The target is an acylphosphatase from Bacteroidota: MKKTISIFVSGKVQGVCYRQSTKSRAIEFGITGFVQNLKNGNVHIIATGTDLQLSQLIEWCRHGPDAAIVQNVEVTEIPLQEFDSFKIIRF

The starting design is a 90-residue minibinder: MTFKEVKELVKGASKKEVKKILMELIESNPEFKKYYEIVIEMQPNPDESLDSILDLMIDALYLLAKNEKDPEIIKDIKELAEVAEKIYEQ

Predicted structure:
């Protein structure tokens, strides 16, 4: 059973390859959706997958890539959305 | 150099070569330079690693394409960005 979550990540998370690392991990876990940088300095992720897959992504998000310093990870379940792939949204 | 010509140079290049080629294009193209500077200013804590700089250069190409009016130039910018993105993701 799949569900969709919205994740907001704050801290030193832009300019540190967070989006690319998120895409790599999402693909590894079998998750679809997207990741983008927000104007406020946060990273935003929409992720669709099973509970197990999403738990793996959430745990990774708390650490991020080596160059990141993650301060907060806010997770909210949202209505189910289906995606063909996992993409970085770049404007 | 045109975006189409730069795309051909980037094909088969290393990440380091792609960064050098794109930086030269930024220095010679005022619109690309403008959007690259905007992307850099949006980064509160930039990392100067090769991967981070390439990531931002690719962002700048997409922003440039979004603000271009000529469909043929938009296509050329997007194709360059896609090739650069593939190399970056390797």
């Amino acid at each position: 059973m799949k569900k969709t979550i919205s994740i907001f990540v704050s801290g030193k998370v832009q300019g540190v390859c967070y989006r690319q690392s998120t895409k790599s991990r999402a693909i590894e876990f079998g998750i679809t959706g997207f990741v983008q940088n927000l104007k406020n300095g946060n990273v935003h992720i929409i992720a669709t997958g099973t509970d197990l897959q999403l738990s793996q992504l959430i745990e990774w998000c708390r650490h991020g890539p080596d160059a990141a310093i993650v301060q907060n990870v806010e997770v909210t379940e949202i209505p189910l959305q289906e995606f063909d792939s996992f993409k970085i949204i770049r404007f | 150099m045109t975006f189409k010509e730069v795309k051909e140079l980037v094909k088969g290049a290393s990440k380091k070569e792609v960064k050098k080629i794109l930086m030269e294009l930024i220095e010679s193209n005022p619109e690309f330079k403008k959007y690259y500077e905007i992307v850099i200013e949006m980064q509160p804590n930039p990392d100067e690693s090769l991967d981070s700089i390439l990531d931002l250069m690719i962002d700048a190409l997409y922003l440039l394409a979004k603000n271009e009016k000529d469909p043929e130039i938009i296509k050329d910018i997007k194709e360059l960005a896609e090739v650069a993105e593939k190399i970056y993701e390797q």

The site has three parts. A target loop around K12, Q14 and G15 meets binder loop residues Q43, P44 and N45, along with S52. The target's R19 and R90 form salt bridges with acidic binder residues, while its F91 lies against binder helices 3 and 4. Target helix residues Q20 and K23 face binder helix 5.

All structures and binding effects here are computed; none of these binders has been made or assayed. Each variant is built on and compared with the working design, the best sequence up to that point.

N45E/P46A changes the binder loop, where N45 rests against target K12 and P46 has no lasting target contact. The predicted effect is positive, and this becomes the working design. E45 stays against K12, A46 reaches target G15, and binder Q43 gains contact with target Q14. Removing the proline may let the loop settle closer, although the two substitutions are not separated here.

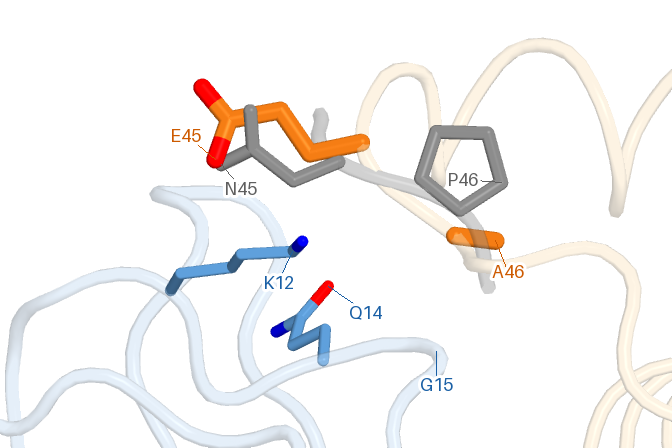
N45E/P46A with target K12, Q14 and G15; old side chains are gray, new ones orange and target residues blue. Only one of the repeated predictions is pictured each time, with dashes for its possible hydrogen bonds; the text follows the consensus of the predictions, so the two can differ.

V6A/D51L/S52A combines a helix 1 position away from the interface with two in helix 4: D51 grazes target C17, and S52 hydrogen-bonds to the target's G15 backbone. The variant ranks higher and is carried forward. A6 stays clear of the target, L51 brushes C17, and A52 lightly contacts G15 and C17. The serine's hydrogen bond appears dispensable. A less polar surface may suit this spot, but the contacts offer no clear explanation.

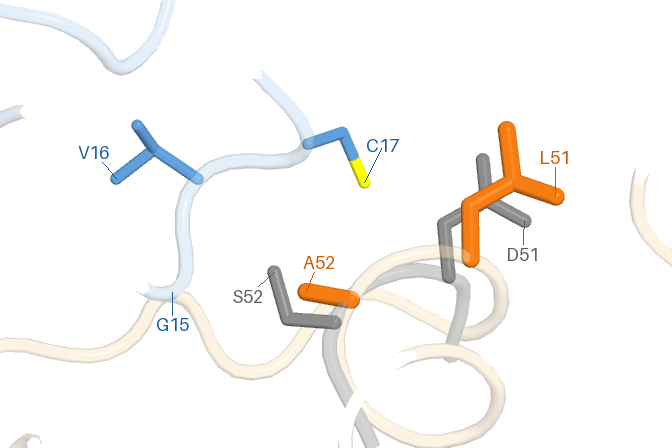
S52A and D51L beside target G15, V16 and C17.

In K7F/K19V/I58M, the lysines of helices 1 and 2 have no persistent target contacts, while I58 in helix 4 lies against target R90. Predicted to bind more tightly, this becomes the working design. M58 keeps the R90 contact, and F7 and V19 remain off the interface. Binder E85 gains a hydrogen bond to target Q20 and a salt bridge to K23, and binder Y88 reaches target C17. Meanwhile, E85 loses its close packing with R90, and binder Q43 its bond to target G15. The benefit may come from this rearrangement, which cannot be assigned to one substitution.

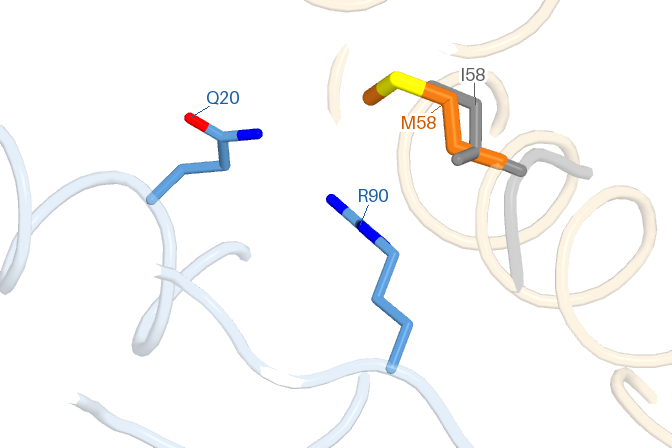
I58M with target Q20 and R90.

E45D/L51F/A52L alters three light contacts: E45 with target K12, L51 with C17, and A52 with G15 and C17. It ranks far lower and is dropped. No reliable bound arrangement emerges, so there are no new contacts to read. The larger side chains at 51 and 52 may crowd the target loop.

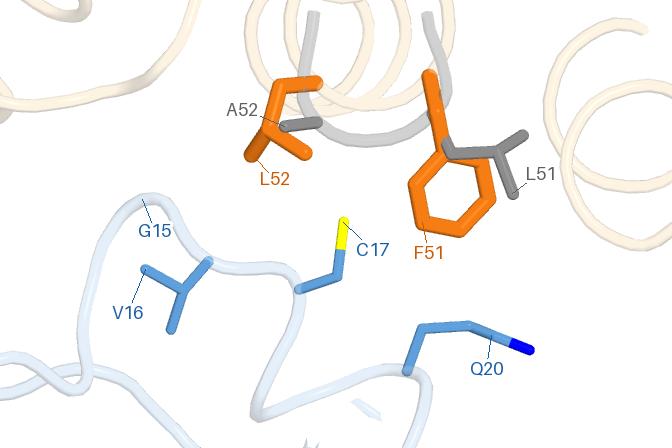
A52L and L51F with target G15, V16, C17 and Q20.

F7K/E45N/M58I restores three starting residues. F7 is off the interface, E45 skims target K12, and M58 contacts target R90. The ranking is essentially unchanged, and the working design stays. The restored residues make much the same contacts. Binder E85 trades its bonds with target Q20 and K23 for packing against R90, while binder E89 settles against Q20 and K23. Unless opposing effects cancel, F7, E45 and M58 seem to add little in this background, even though each arrived in a higher-ranking variant.

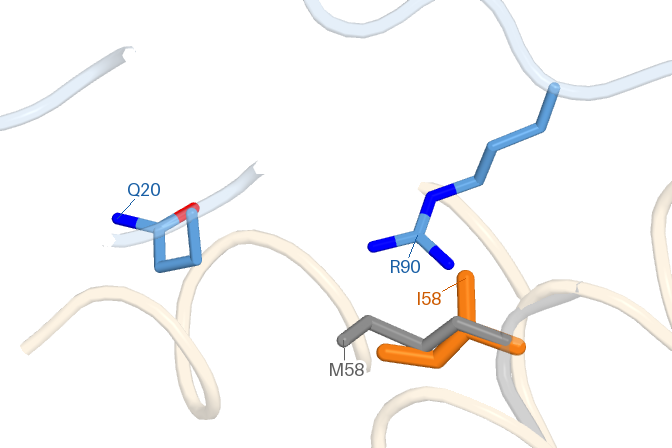
M58I with target Q20 and R90.

V39F/D55E/Y62E involves V39 in helix 3, which touches target F91, and two helix 4 residues. D55 forms salt bridges with target R19 and R90 plus a backbone hydrogen bond with R90, and Y62 lies along R90. The predicted effect is strongly negative, with no dependable model of the complex. Glutamate keeps the charge at 55, but its extra length may misplace the carboxylate. Added bulk at 39 or the lost ring at 62 could also be responsible.

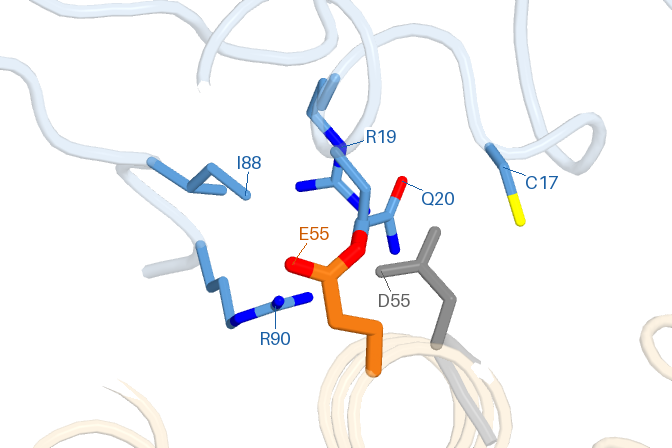
D55E among target C17, R19, Q20, I88 and R90.

Q43N/D47G/Y88L spans the binder loop and helix 5. In the working design, Q43 hydrogen-bonds to target Q14, D47 makes a backbone-to-backbone hydrogen bond with G15 and touches V16 and A67, and Y88 covers C17 and Q20. This variant ranks far lower. N43 contacts G15 instead, G47 disengages, and L88 keeps only Q20. Binder E85 loses its salt bridge to target K23, though E89 moves against that lysine. Smaller side chains and a more flexible loop probably loosen the fit.

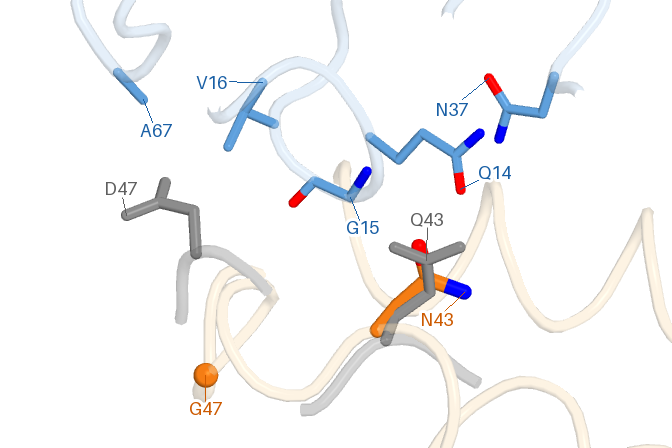
Q43N and D47G with target Q14, G15, V16, N37 and A67.

D55L/L63Y/E89Q replaces an aspartate that bridges target R19 and R90, a helix 4 leucine touching target F91, and the helix 5 glutamate paired with target K23. It is predicted to bind much more weakly, and its placement is uncertain. Removing two negative charges opposite a basic surface is a plausible cause, and tyrosine may also crowd F91.

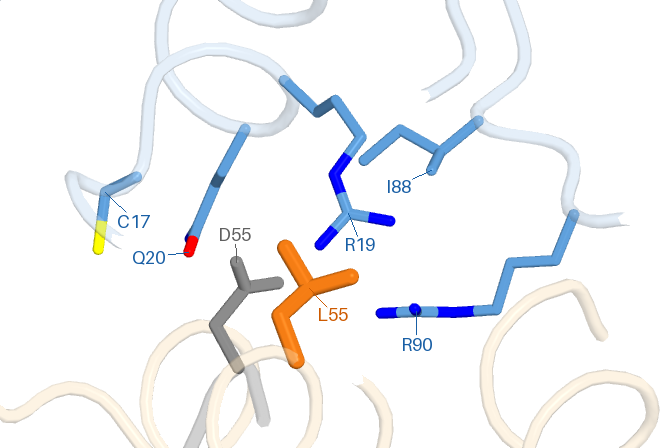
D55L with target C17, R19, Q20, I88 and R90.

D59N/E85K changes two other acids. D59 in helix 4 pairs with target R19 and R90 and touches F91, while E85 in helix 5 bonds with Q20, K23 and R90. The variant ranks far lower and yields no trustworthy complex. Asparagine keeps aspartate's size without its charge, and lysine puts a positive charge among others, so both probably disrupt the salt bridges.

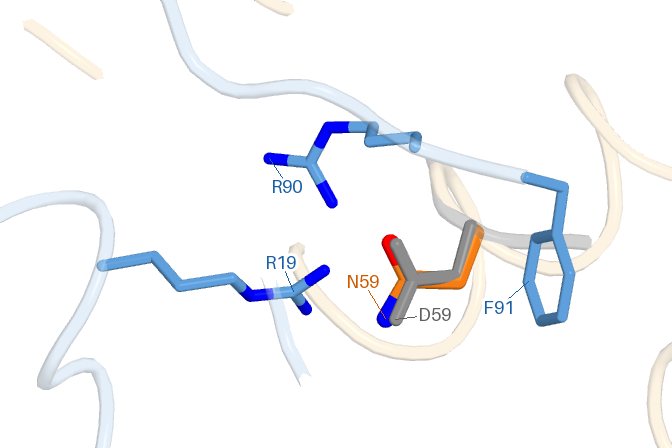
D59N laid onto the working design's pose, with target R19, R90 and F91.

D55L/D59A changes only the two aspartates that pair with target R19 and R90. The predicted effect is large and negative, leaving no well-defined binding mode. Nonpolar side chains cannot balance the arginines' charge, which suggests that the pair matters without showing which member matters more.

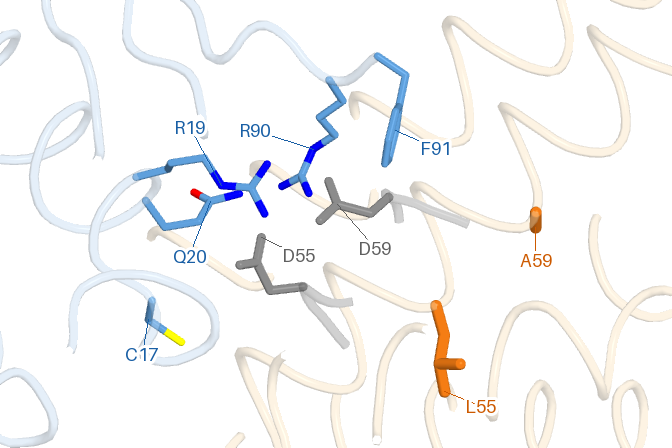
D55L/D59A laid onto the working design's pose, with target C17, R19, Q20, R90 and F91.

E45K/A46S returns to the binder loop, where E45 grazes target K12 and A46 sits against G15. Much weaker binding is predicted, and the binder cannot be placed reliably. Asparagine is tolerated at 45, so losing the acid seems an insufficient explanation. Lysine may repel K12, or serine may alter the loop's fit.

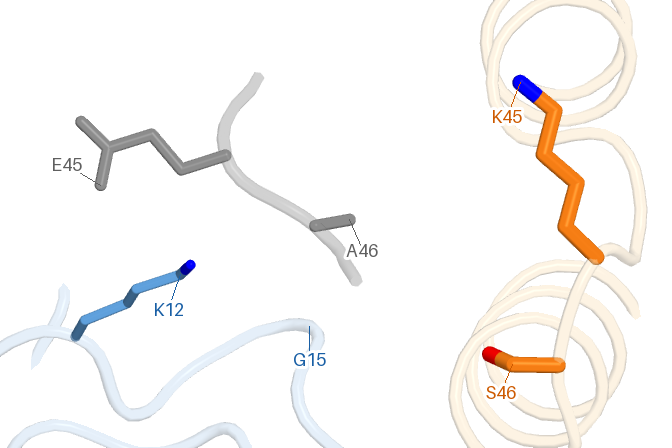
A46S and E45K laid onto the working design's pose, with target K12 and G15.

In V39W/D59M, both original residues touch target F91, and D59 also bridges R19 and R90. The variant ranks far lower, with no convincing docked structure. Methionine cannot form those salt bridges, and tryptophan may be too large beside F91, as phenylalanine may also be.

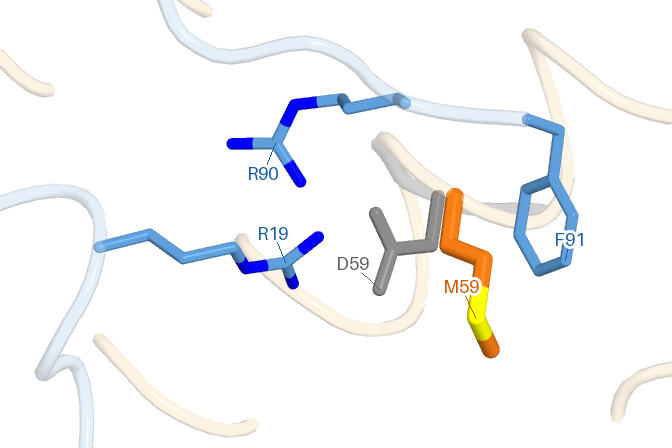
D59M laid onto the working design's pose, with target R19, R90 and F91.

M58D/D59A/E85D alters three neighbors of target R90: M58 lies against it, and D59 and E85 form salt bridges with it. The predicted effect is strongly negative, and the bound geometry is unresolved. Net charge is unchanged, so the position and reach of the carboxylates seem to matter, although the loss of nonpolar contact at 58 could contribute.

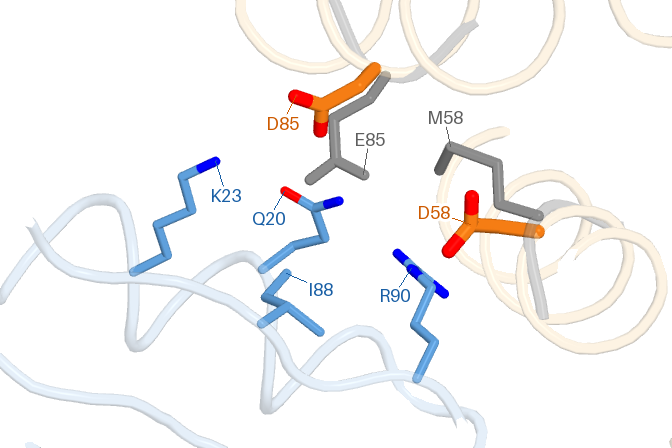
E85D and M58D laid onto the working design's pose, with target Q20, K23, I88 and R90.

Q43T/A52F replaces the glutamine bonded to target Q14 and the alanine that skims G15 and C17. It ranks far lower and has no credible placement on the target. Threonine may be too short to make the Q14 bond, while phenylalanine, like leucine earlier, may not fit at 52.

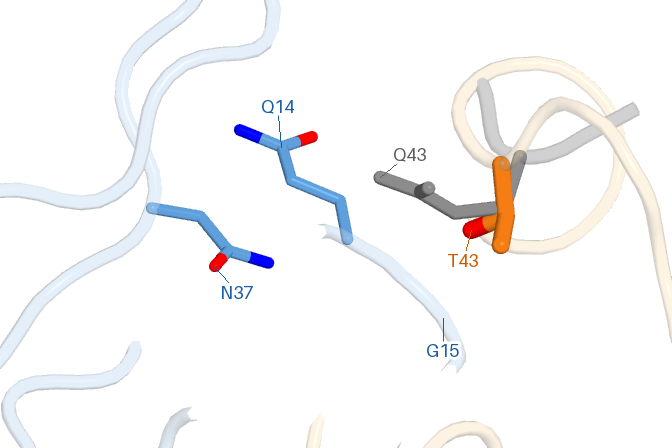
Q43T laid onto the working design's pose, with target Q14, G15 and N37.

E45K/D59L/E85R changes the acid near target K12, an acid bridging R19 and R90, and the acid bridging K23 and R90. The variant is predicted to bind much more weakly. It adopts a different pose, with K45 grazing target E74, L59 against target F34, and R85 touching target F91 and hydrogen-bonding to its backbone. The added positive charge probably makes the original basic site unfavorable.

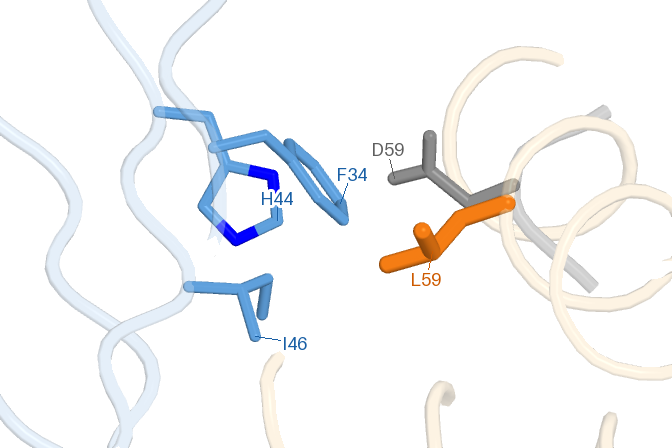
D59L with the old binder laid onto the new pose, showing target F34, H44 and I46.

A46G/E89L affects the binder loop's contact with target G15 and helix 5's salt bridge from E89 to target K23. It ranks far lower. G46 only brushes G15, and L89 makes glancing contact with target Q20 and I88. Binder E85 loses its bond to Q20, while Q43 regains one to the G15 backbone. The missing charge pair and a looser loop are both plausible costs.

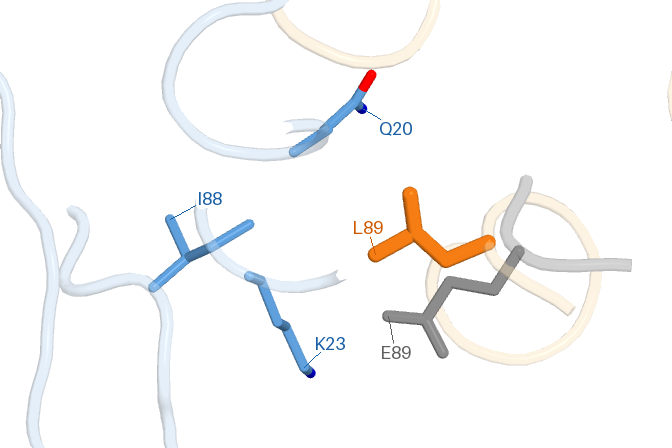
E89L with target Q20, K23 and I88.

M42W/E85N changes a helix 3 methionine beside target F91 and the glutamate linking target Q20, K23 and R90. The predicted effect is strongly negative. W42 still touches F91 and N85 still bonds to Q20, but both salt bridges at 85 disappear. Binder Q43 also switches its hydrogen bond from target Q14 to G15. Charge loss is the likelier cause, though the tryptophan's effect is not isolated.

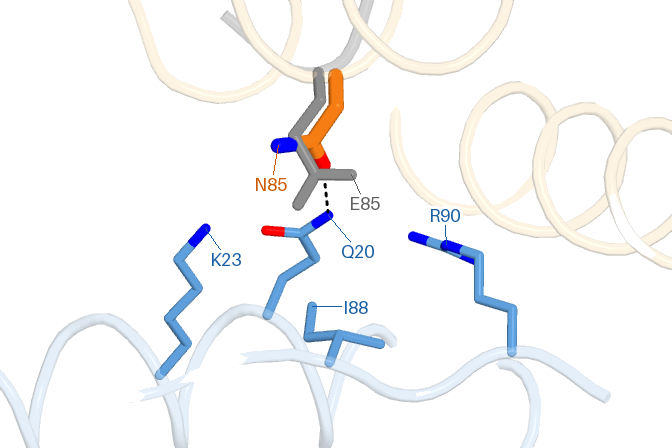
E85N with target Q20, K23, I88 and R90.

In M42E/Q43E/D47F, the original M42 contacts target F91, Q43 bonds to Q14, and D47 engages G15, V16 and A67. The variant ranks far lower. E43 touches Q14 and G15 and bonds to the G15 backbone, but E42 and F47 lose hold of the target, and binder E85 no longer pairs with target K23. Glutamate is probably a poor partner for the F91 ring. Both glycine and phenylalanine at 47 accompany loss of the backbone bond there, suggesting that aspartate helps shape the loop.

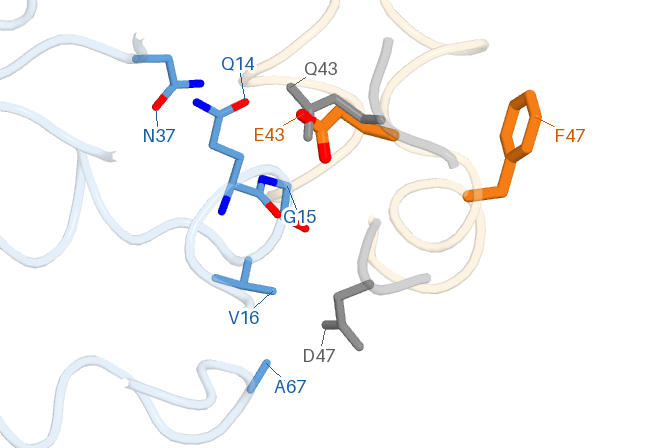
Q43E and D47F with target Q14, G15, V16, N37 and A67.

Q43T/E45W/L51K alters the partner of target Q14 and two residues lightly touching target K12 and C17. It is predicted to bind much more weakly. T43 contacts Q14 and G15 without a hydrogen bond, W45 lies against K12 and bonds to the Q14 backbone, K51 grazes C17, and binder L56 reaches G15. However, binder V39 and M42 leave target F91, and D47 leaves target V16. The local gains may come at the expense of the wider fit.

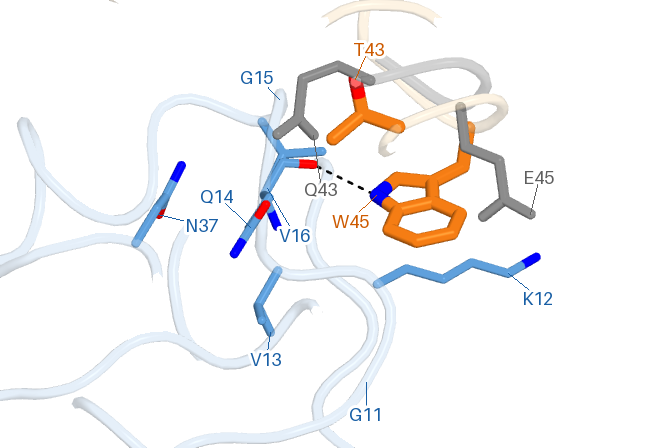
Q43T and E45W with target G11, K12, V13, Q14, G15, V16 and N37.

The best design overall carries V6A/K7F/K19V/N45E/P46A/D51L/S52A/I58M. It ranks far higher than the start, and its interface is predicted with confidence.

Its sequence is: MTFKEAFELVKGASKKEVVKILMELIESNPEFKKYYEIVIEMQPEADESLLAILDLMMDALYLLAKNEKDPEIIKDIKELAEVAEKIYEQ

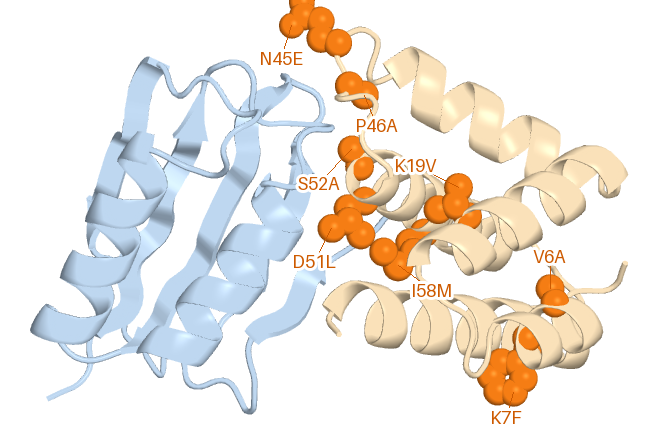
The final complex, with the target pale blue, the binder pale orange and side chains that differ from the start as orange spheres.

Against this target, the predictions favor well-placed acids: binder D55 and D59 facing target R19 and R90, E85 reaching Q20, K23 and R90, and E89 pairing with K23. They also favor nonpolar surface around these charges. Binder V39, M42, L63 and the chain of K66 surround target F91, Y62 and either methionine or isoleucine at 58 flank target R90, and Y88 covers target C17 and Q20. Opposite the target's Q14 and G15 loop, the favored binder combines Q43 and D47 for hydrogen bonding with small alanines at 46 and 52, leucine at 51, and glutamate or asparagine at 45.

The predictions disfavor neutralizing, reversing or repositioning the salt-bridging acids, adding bulk at 39 or 52, shortening Q43, and putting glycine at 46 or 47 or lysine at 45. Because every variant combines substitutions, each of these single-position preferences is an inference, and the best supported is to keep the acidic cluster facing the target's arginines.